The target is protein archease.

Target sequence: MSYEYLEHEADVGIRAKGSTLEEAFEEGAKAMFNIMFDLDLIEEKDKFNIEAEADDIAALFVEFLNEILYRKDTTGLAFSRVKVDRIEKTENLYHVNATIYGEMLNIRKHDVKTEVKAATYSGLKFEEKDGSFMLQCILDV

Starting minibinder: LKYSEEFYKKLLEETEKHGDHVLASIARNFLRKYQRGSITEEIEKEVDIVVEVYEKKYGKNPLQ

All structures and binding changes described here come from computation, not from experiment.

## Mutant 1: F30H

F30H gives a predicted gain over the starting design, the initial reference. Neither phenylalanine nor histidine at this position in the binder's second helix keeps steady contact with the target. Elsewhere, binder Glu46 loses its salt bridge to target Arg71, and binder Val50 eases off target Tyr70. The contacts therefore do not explain the gain. The mutant becomes the reference, and His30 is carried forward.

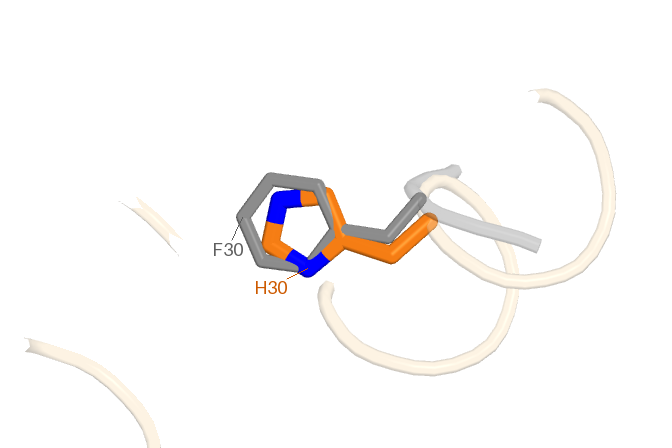
F30H, with the old side chain in gray and the new one in orange; target residues, blue in the close-ups, are too distant to appear here. Throughout, dashed lines are the polar contacts of just the one model drawn; the text counts only contacts that most of the models share.

## Mutant 2: R32I

R32I is strongly disfavored by the calculation. In the reference, Arg32 of the binder's second helix lies against Glu53 and Leu93 on the target's strands, whereas the mutant cannot be placed reliably. Isoleucine could suit a leucine neighbor, but it probably lacks the reach and positive charge needed on this acidic surface.

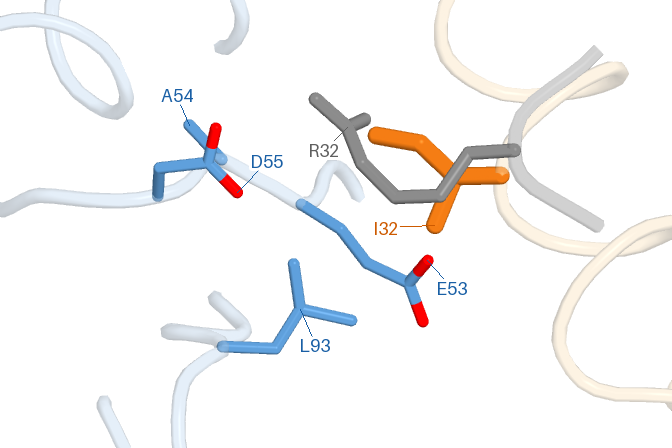
R32I beside target Glu53, Ala54, Asp55 and Leu93.

## Mutant 3: R28H

R28H brings a large predicted loss. Binder Arg28, also in the second helix, forms a salt bridge with Glu63 on a target helix. Histidine is shorter and mostly uncharged at neutral pH, so it is unlikely to sustain that pairing, and no dependable binding mode emerges.

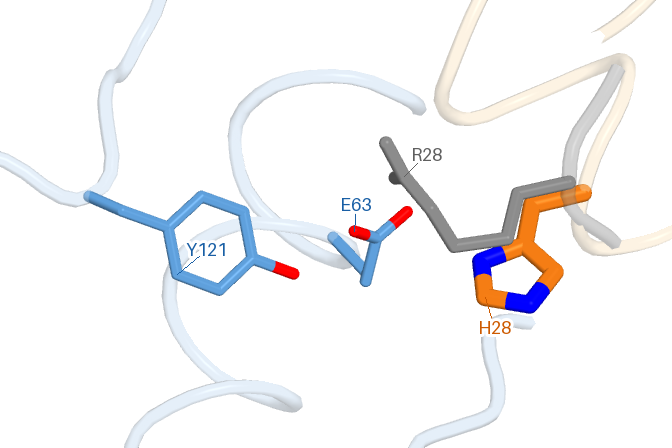
R28H with target Glu63 and Tyr121.

## Mutant 4: R36E/V50T

For R36E/V50T, the predicted effect is strongly negative. Binder Arg36 pairs with target Glu53 in the reference, while Val50, in the binder's third helix, only grazes target Tyr70. The mutant's placement is uncertain. Turning a salt bridge into a meeting of like charges is a plausible cause, but it cannot be separated from the added polarity at position 50.

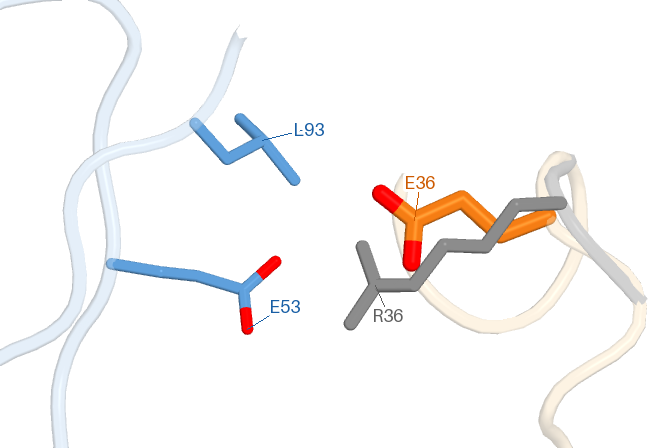
R36E near target Glu53 and Leu93, with the mutant overlaid on the reference pose.

## Mutant 5: I26E/R32Y

The calculation strongly disfavors I26E/R32Y. Binder Ile26 rests against Glu67 and Tyr70 of the target helix, and a glutamate here would trade a hydrophobic contact for a negative charge beside another. Tyrosine at binder position 32 also removes the positive charge near target Glu53. Either edit could account for the lack of a well-defined complex.

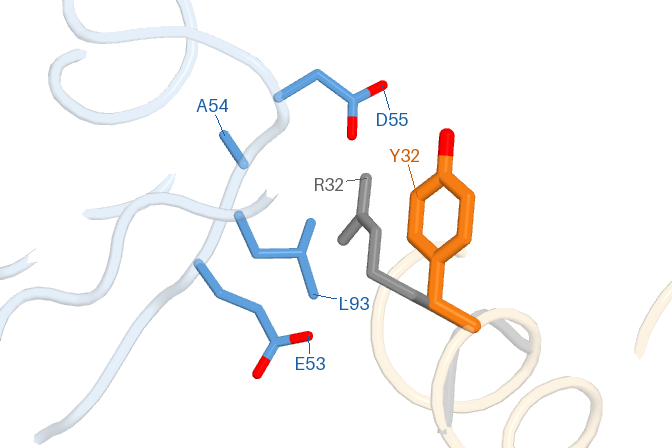
R32Y overlaid on the reference pose, with target Glu53, Ala54, Asp55 and Leu93.

## Mutant 6: V22I/R36N

V22I/R36N produces a large predicted loss. Val22, early in the binder's second helix, nestles among target Asn66, Leu69, Tyr70 and Ala118, where isoleucine would need extra room. Asparagine at binder position 36 is neutral and cannot keep the salt bridge to target Glu53. The mutant has no settled position on the target, and this comparison alone cannot divide the loss between the edits.

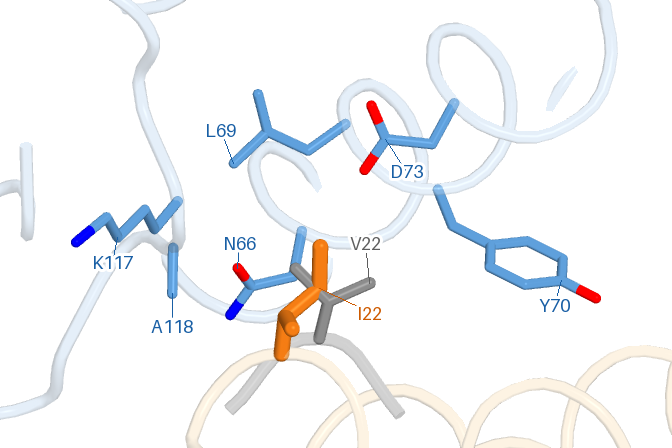
V22I among target Asn66, Leu69, Tyr70, Asp73, Lys117 and Ala118.

## Mutant 7: V22F/I49V

The predicted effect of V22F/I49V is strongly negative. Phenylalanine puts an aromatic ring in the space that binder Val22 fills beside target Leu69 and Tyr70. Ile49, in the binder's third helix, makes only glancing contact with that tyrosine. Crowding at position 22 may be why the docking becomes uncertain, although shortening residue 49 could also matter.

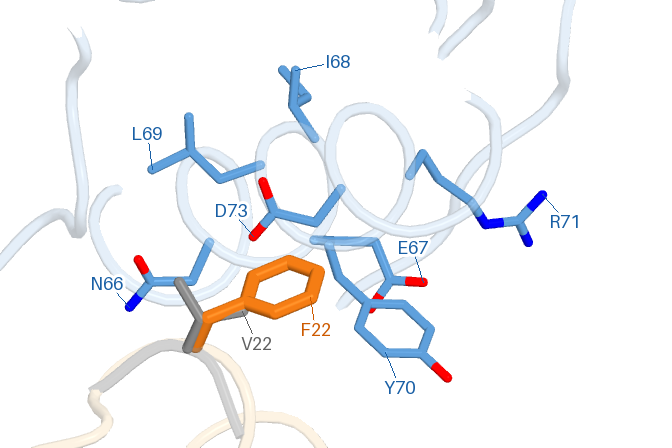
V22F overlaid on the reference pose, with target Asn66, Glu67, Ile68, Leu69, Tyr70, Arg71 and Asp73.

## Mutant 8: L23V/V50H

A large predicted loss follows from L23V/V50H. Both binder positions face target Tyr70: Leu23 leans on it from the second helix, and Val50 brushes it from the third. The shorter valine may fall short of the tyrosine, while histidine adds bulk and polarity nearby. No reliable arrangement is found, and neither edit can be singled out.

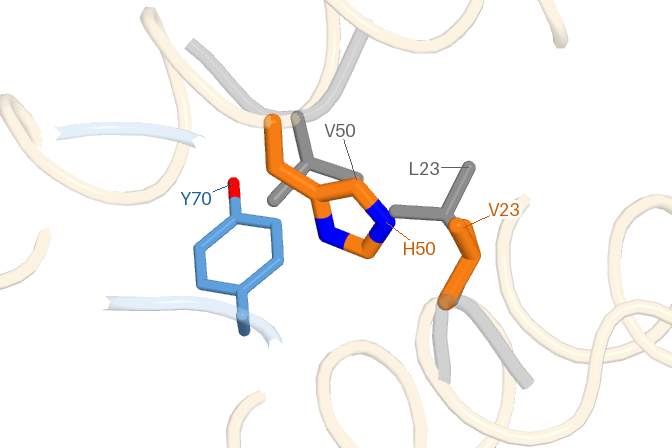
L23V/V50H around target Tyr70.

## Mutant 9: H21Y/K33H

H21Y/K33H is heavily disfavored by the calculation. In the binder's second helix, His21 sits against target Ala118 and Thr120, where a strand runs into a loop, and Lys33 makes marginal contact with target Glu53. The mutant's binding mode is unresolved. Tyrosine may fit the histidine's site poorly, or losing the lysine may reduce attraction to the acidic strand.

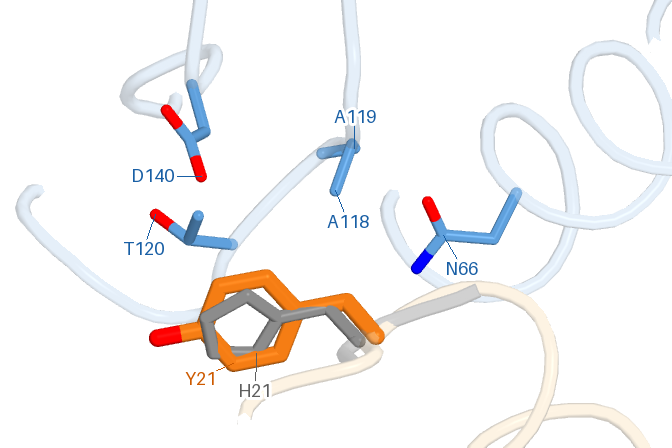
H21Y overlaid on the reference pose, with target Asn66, Ala118, Ala119, Thr120 and Asp140.

## Mutant 10: I26E/R28E

With I26E/R28E, the calculation shows a large loss. Binder Ile26 normally contacts target Glu67 and Tyr70, and binder Arg28 pairs with target Glu63. Both edits point negative charge at an already acidic helix, so repulsion may well explain why no convincing complex forms. Their separate contributions are unknown.

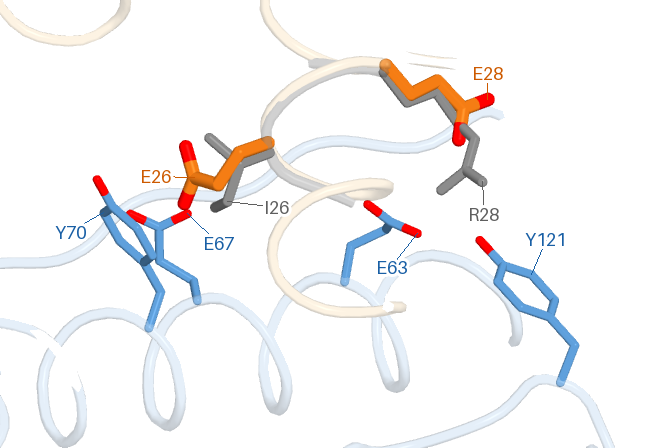
I26E/R28E overlaid on the reference pose, with target Glu63, Glu67, Tyr70 and Tyr121.

## Mutant 11: H21E

H21E has a strongly negative predicted effect. The ring of binder His21 lies against target Ala118 and Thr120, whereas the glutamate mutant finds no trustworthy placement. A flexible, charged side chain probably substitutes poorly for that compact ring. Given the earlier loss with tyrosine, albeit in a double mutant, the site may need histidine's particular size and polarity.

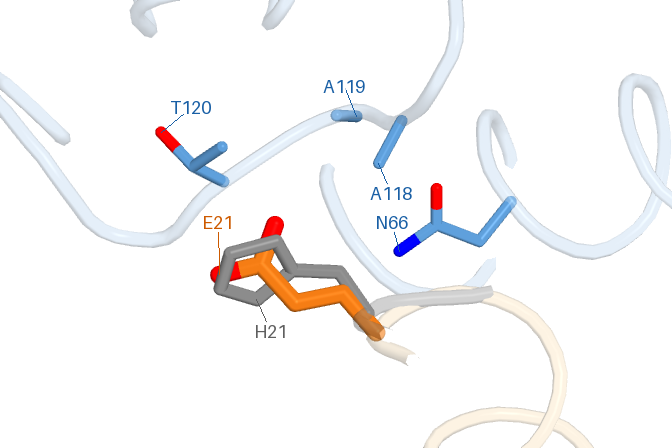
H21E with target Asn66, Ala118, Ala119 and Thr120.

## Mutant 12: V22I

V22I on its own gives a large predicted loss. The fit of binder Val22 among target Asn66, Leu69, Tyr70 and Ala118 gives way to an ill-defined complex. Isoleucine is just as hydrophobic in character and only one carbon larger, which suggests a tight limit on size. This edit is thus sufficient for a loss like that of V22I/R36N, leaving the effect of R36N unknown.

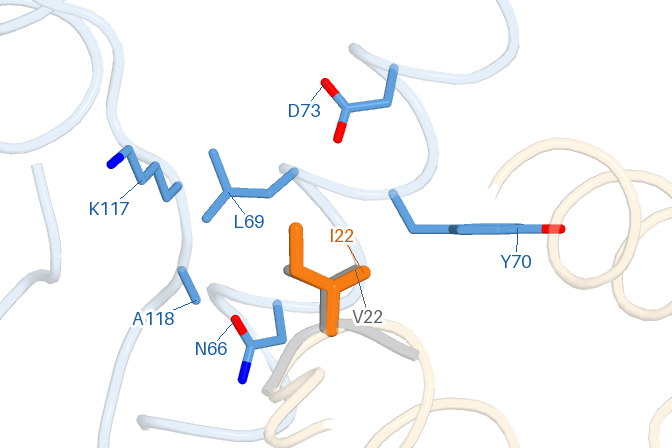
V22I surrounded by target Asn66, Leu69, Tyr70, Asp73, Lys117 and Ala118.

## Mutant 13: R32Y

The calculation strongly disfavors R32Y alone. Binder Arg32 lies along target Glu53 and Leu93, but with tyrosine the binder's position is in doubt. Since both a branched aliphatic and an aromatic replacement fare badly, the site appears to need a long, flexible, positive side chain. The result also means that the loss with I26E/R32Y cannot be assigned to I26E.

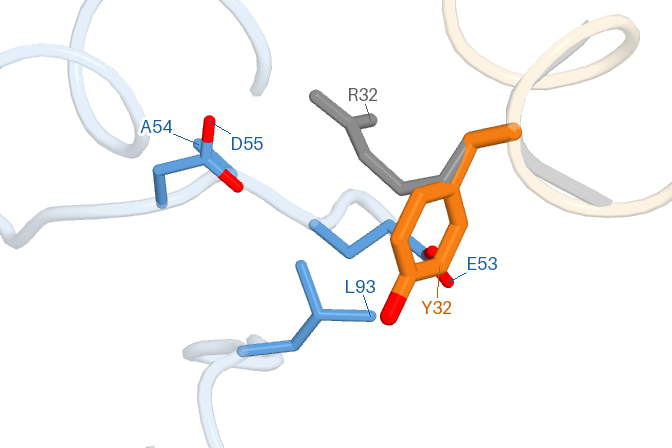
R32Y near target Glu53, Ala54, Asp55 and Leu93, overlaid on the reference pose.

## Mutant 14: V22R/S25D

For V22R/S25D, the predicted loss is large. Arginine brings length and charge to the snug, largely hydrophobic site of binder Val22. One helical turn along, binder Ser25 hydrogen bonds to target Glu63 and Asn66, and aspartate would replace its donor hydroxyl with a carboxylate facing the glutamate. Either change could leave the binder without a clear docking position.

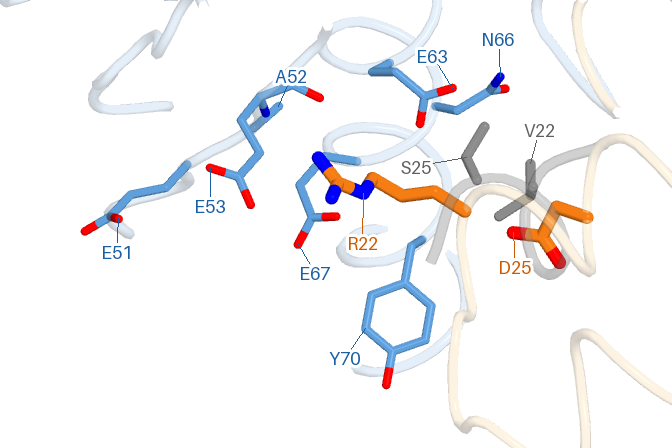
V22R/S25D with target Glu51, Ala52, Glu53, Glu63, Asn66, Glu67 and Tyr70.

## Mutant 15: N29R/N61F

N29R/N61F gives a large predicted gain. Asn29, in the binder's second helix, hardly reaches target Glu53, but Arg29 lies against target Glu51 and Glu67 and forms a salt bridge with the latter. Binder Lys33 also gains a salt bridge to target Glu51, and binder Val50 settles back against target Tyr70. Position 61, in a binder loop, has no persistent target contact before or after.

A long cation between the target's acidic strand and helix is the likeliest source of the gain, though neither edit is tested alone. Both are carried forward in the new reference.

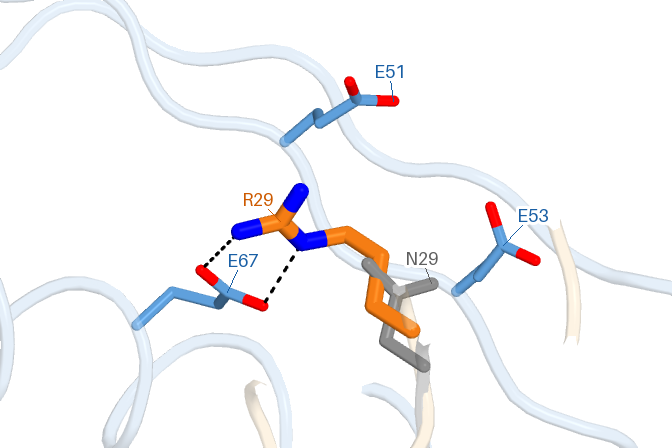
N29R with target Glu51, Glu53 and Glu67.

## Mutant 16: R28L/E46S

R28L/E46S is strongly disfavored relative to the new reference. Leucine cannot replace the salt bridge from binder Arg28 to target Glu63, while Glu46, in the binder's third helix, only skims target Tyr70. The mutant cannot be docked with confidence. Loss of the arginine's charge would fit the results with histidine and glutamate at position 28, but a contribution from E46S remains possible.

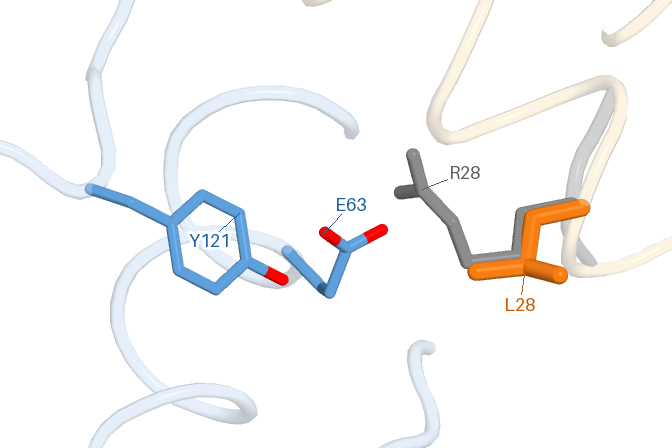
R28L overlaid on the reference pose, with target Glu63 and Tyr121.

## Final design and target preferences

The best design overall is mutant 15, which carries N29R/F30H/N61F. It shows a large predicted gain over the start, and its interface is modelled with confidence.

Final sequence: LKYSEEFYKKLLEETEKHGDHVLASIARRHLRKYQRGSITEEIEKEVDIVVEVYEKKYGKFPLQ

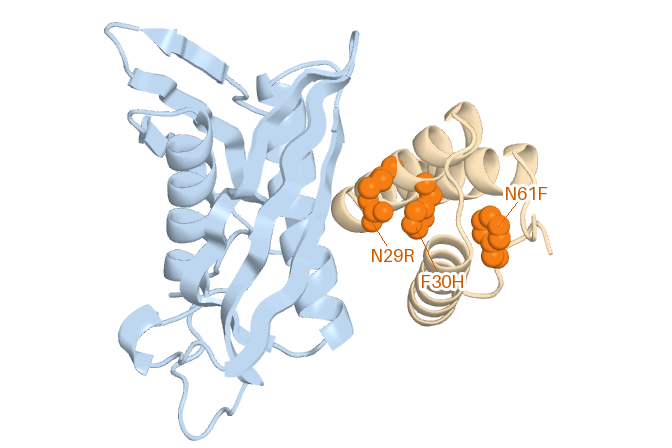
The final complex, with the target in pale blue, the binder in pale orange and the side chains changed by N29R/F30H/N61F as orange spheres.

The predictions favor a binder whose second helix presents a closely fitted patch followed by a run of positive charges. In the patch, binder Val22 fills the site formed by target Asn66, Leu69, Tyr70 and Ala118, with His21 alongside on Ala118. Hydrophobic binder residues Leu23, Ile26 and Val50 cover target Tyr70, and the small hydroxyl side chain of binder Ser25 hydrogen bonds to target Glu63 and Asn66.

Long, basic side chains suit the rest of the site. Binder Arg28, Arg29, Lys33 and Arg36 pair with target Glu63, Glu67, Glu51 and Glu53, respectively. In the final model, binder Arg32 forms a salt bridge with target Asp55, hydrogen bonds to the backbone of Glu53 and rests against Leu93. Binder His30 and Phe61 are retained without any steady contact to explain a role.

Single edits give the clearest guidance on what to avoid: the calculation disfavors enlarging binder Val22, making His21 acidic, or replacing Arg28 or Arg32 with neutral residues. Double mutants suggest, less firmly, keeping negative charge away from binder positions 25, 26 and 36 and preserving the hydrophobic cover over target Tyr70.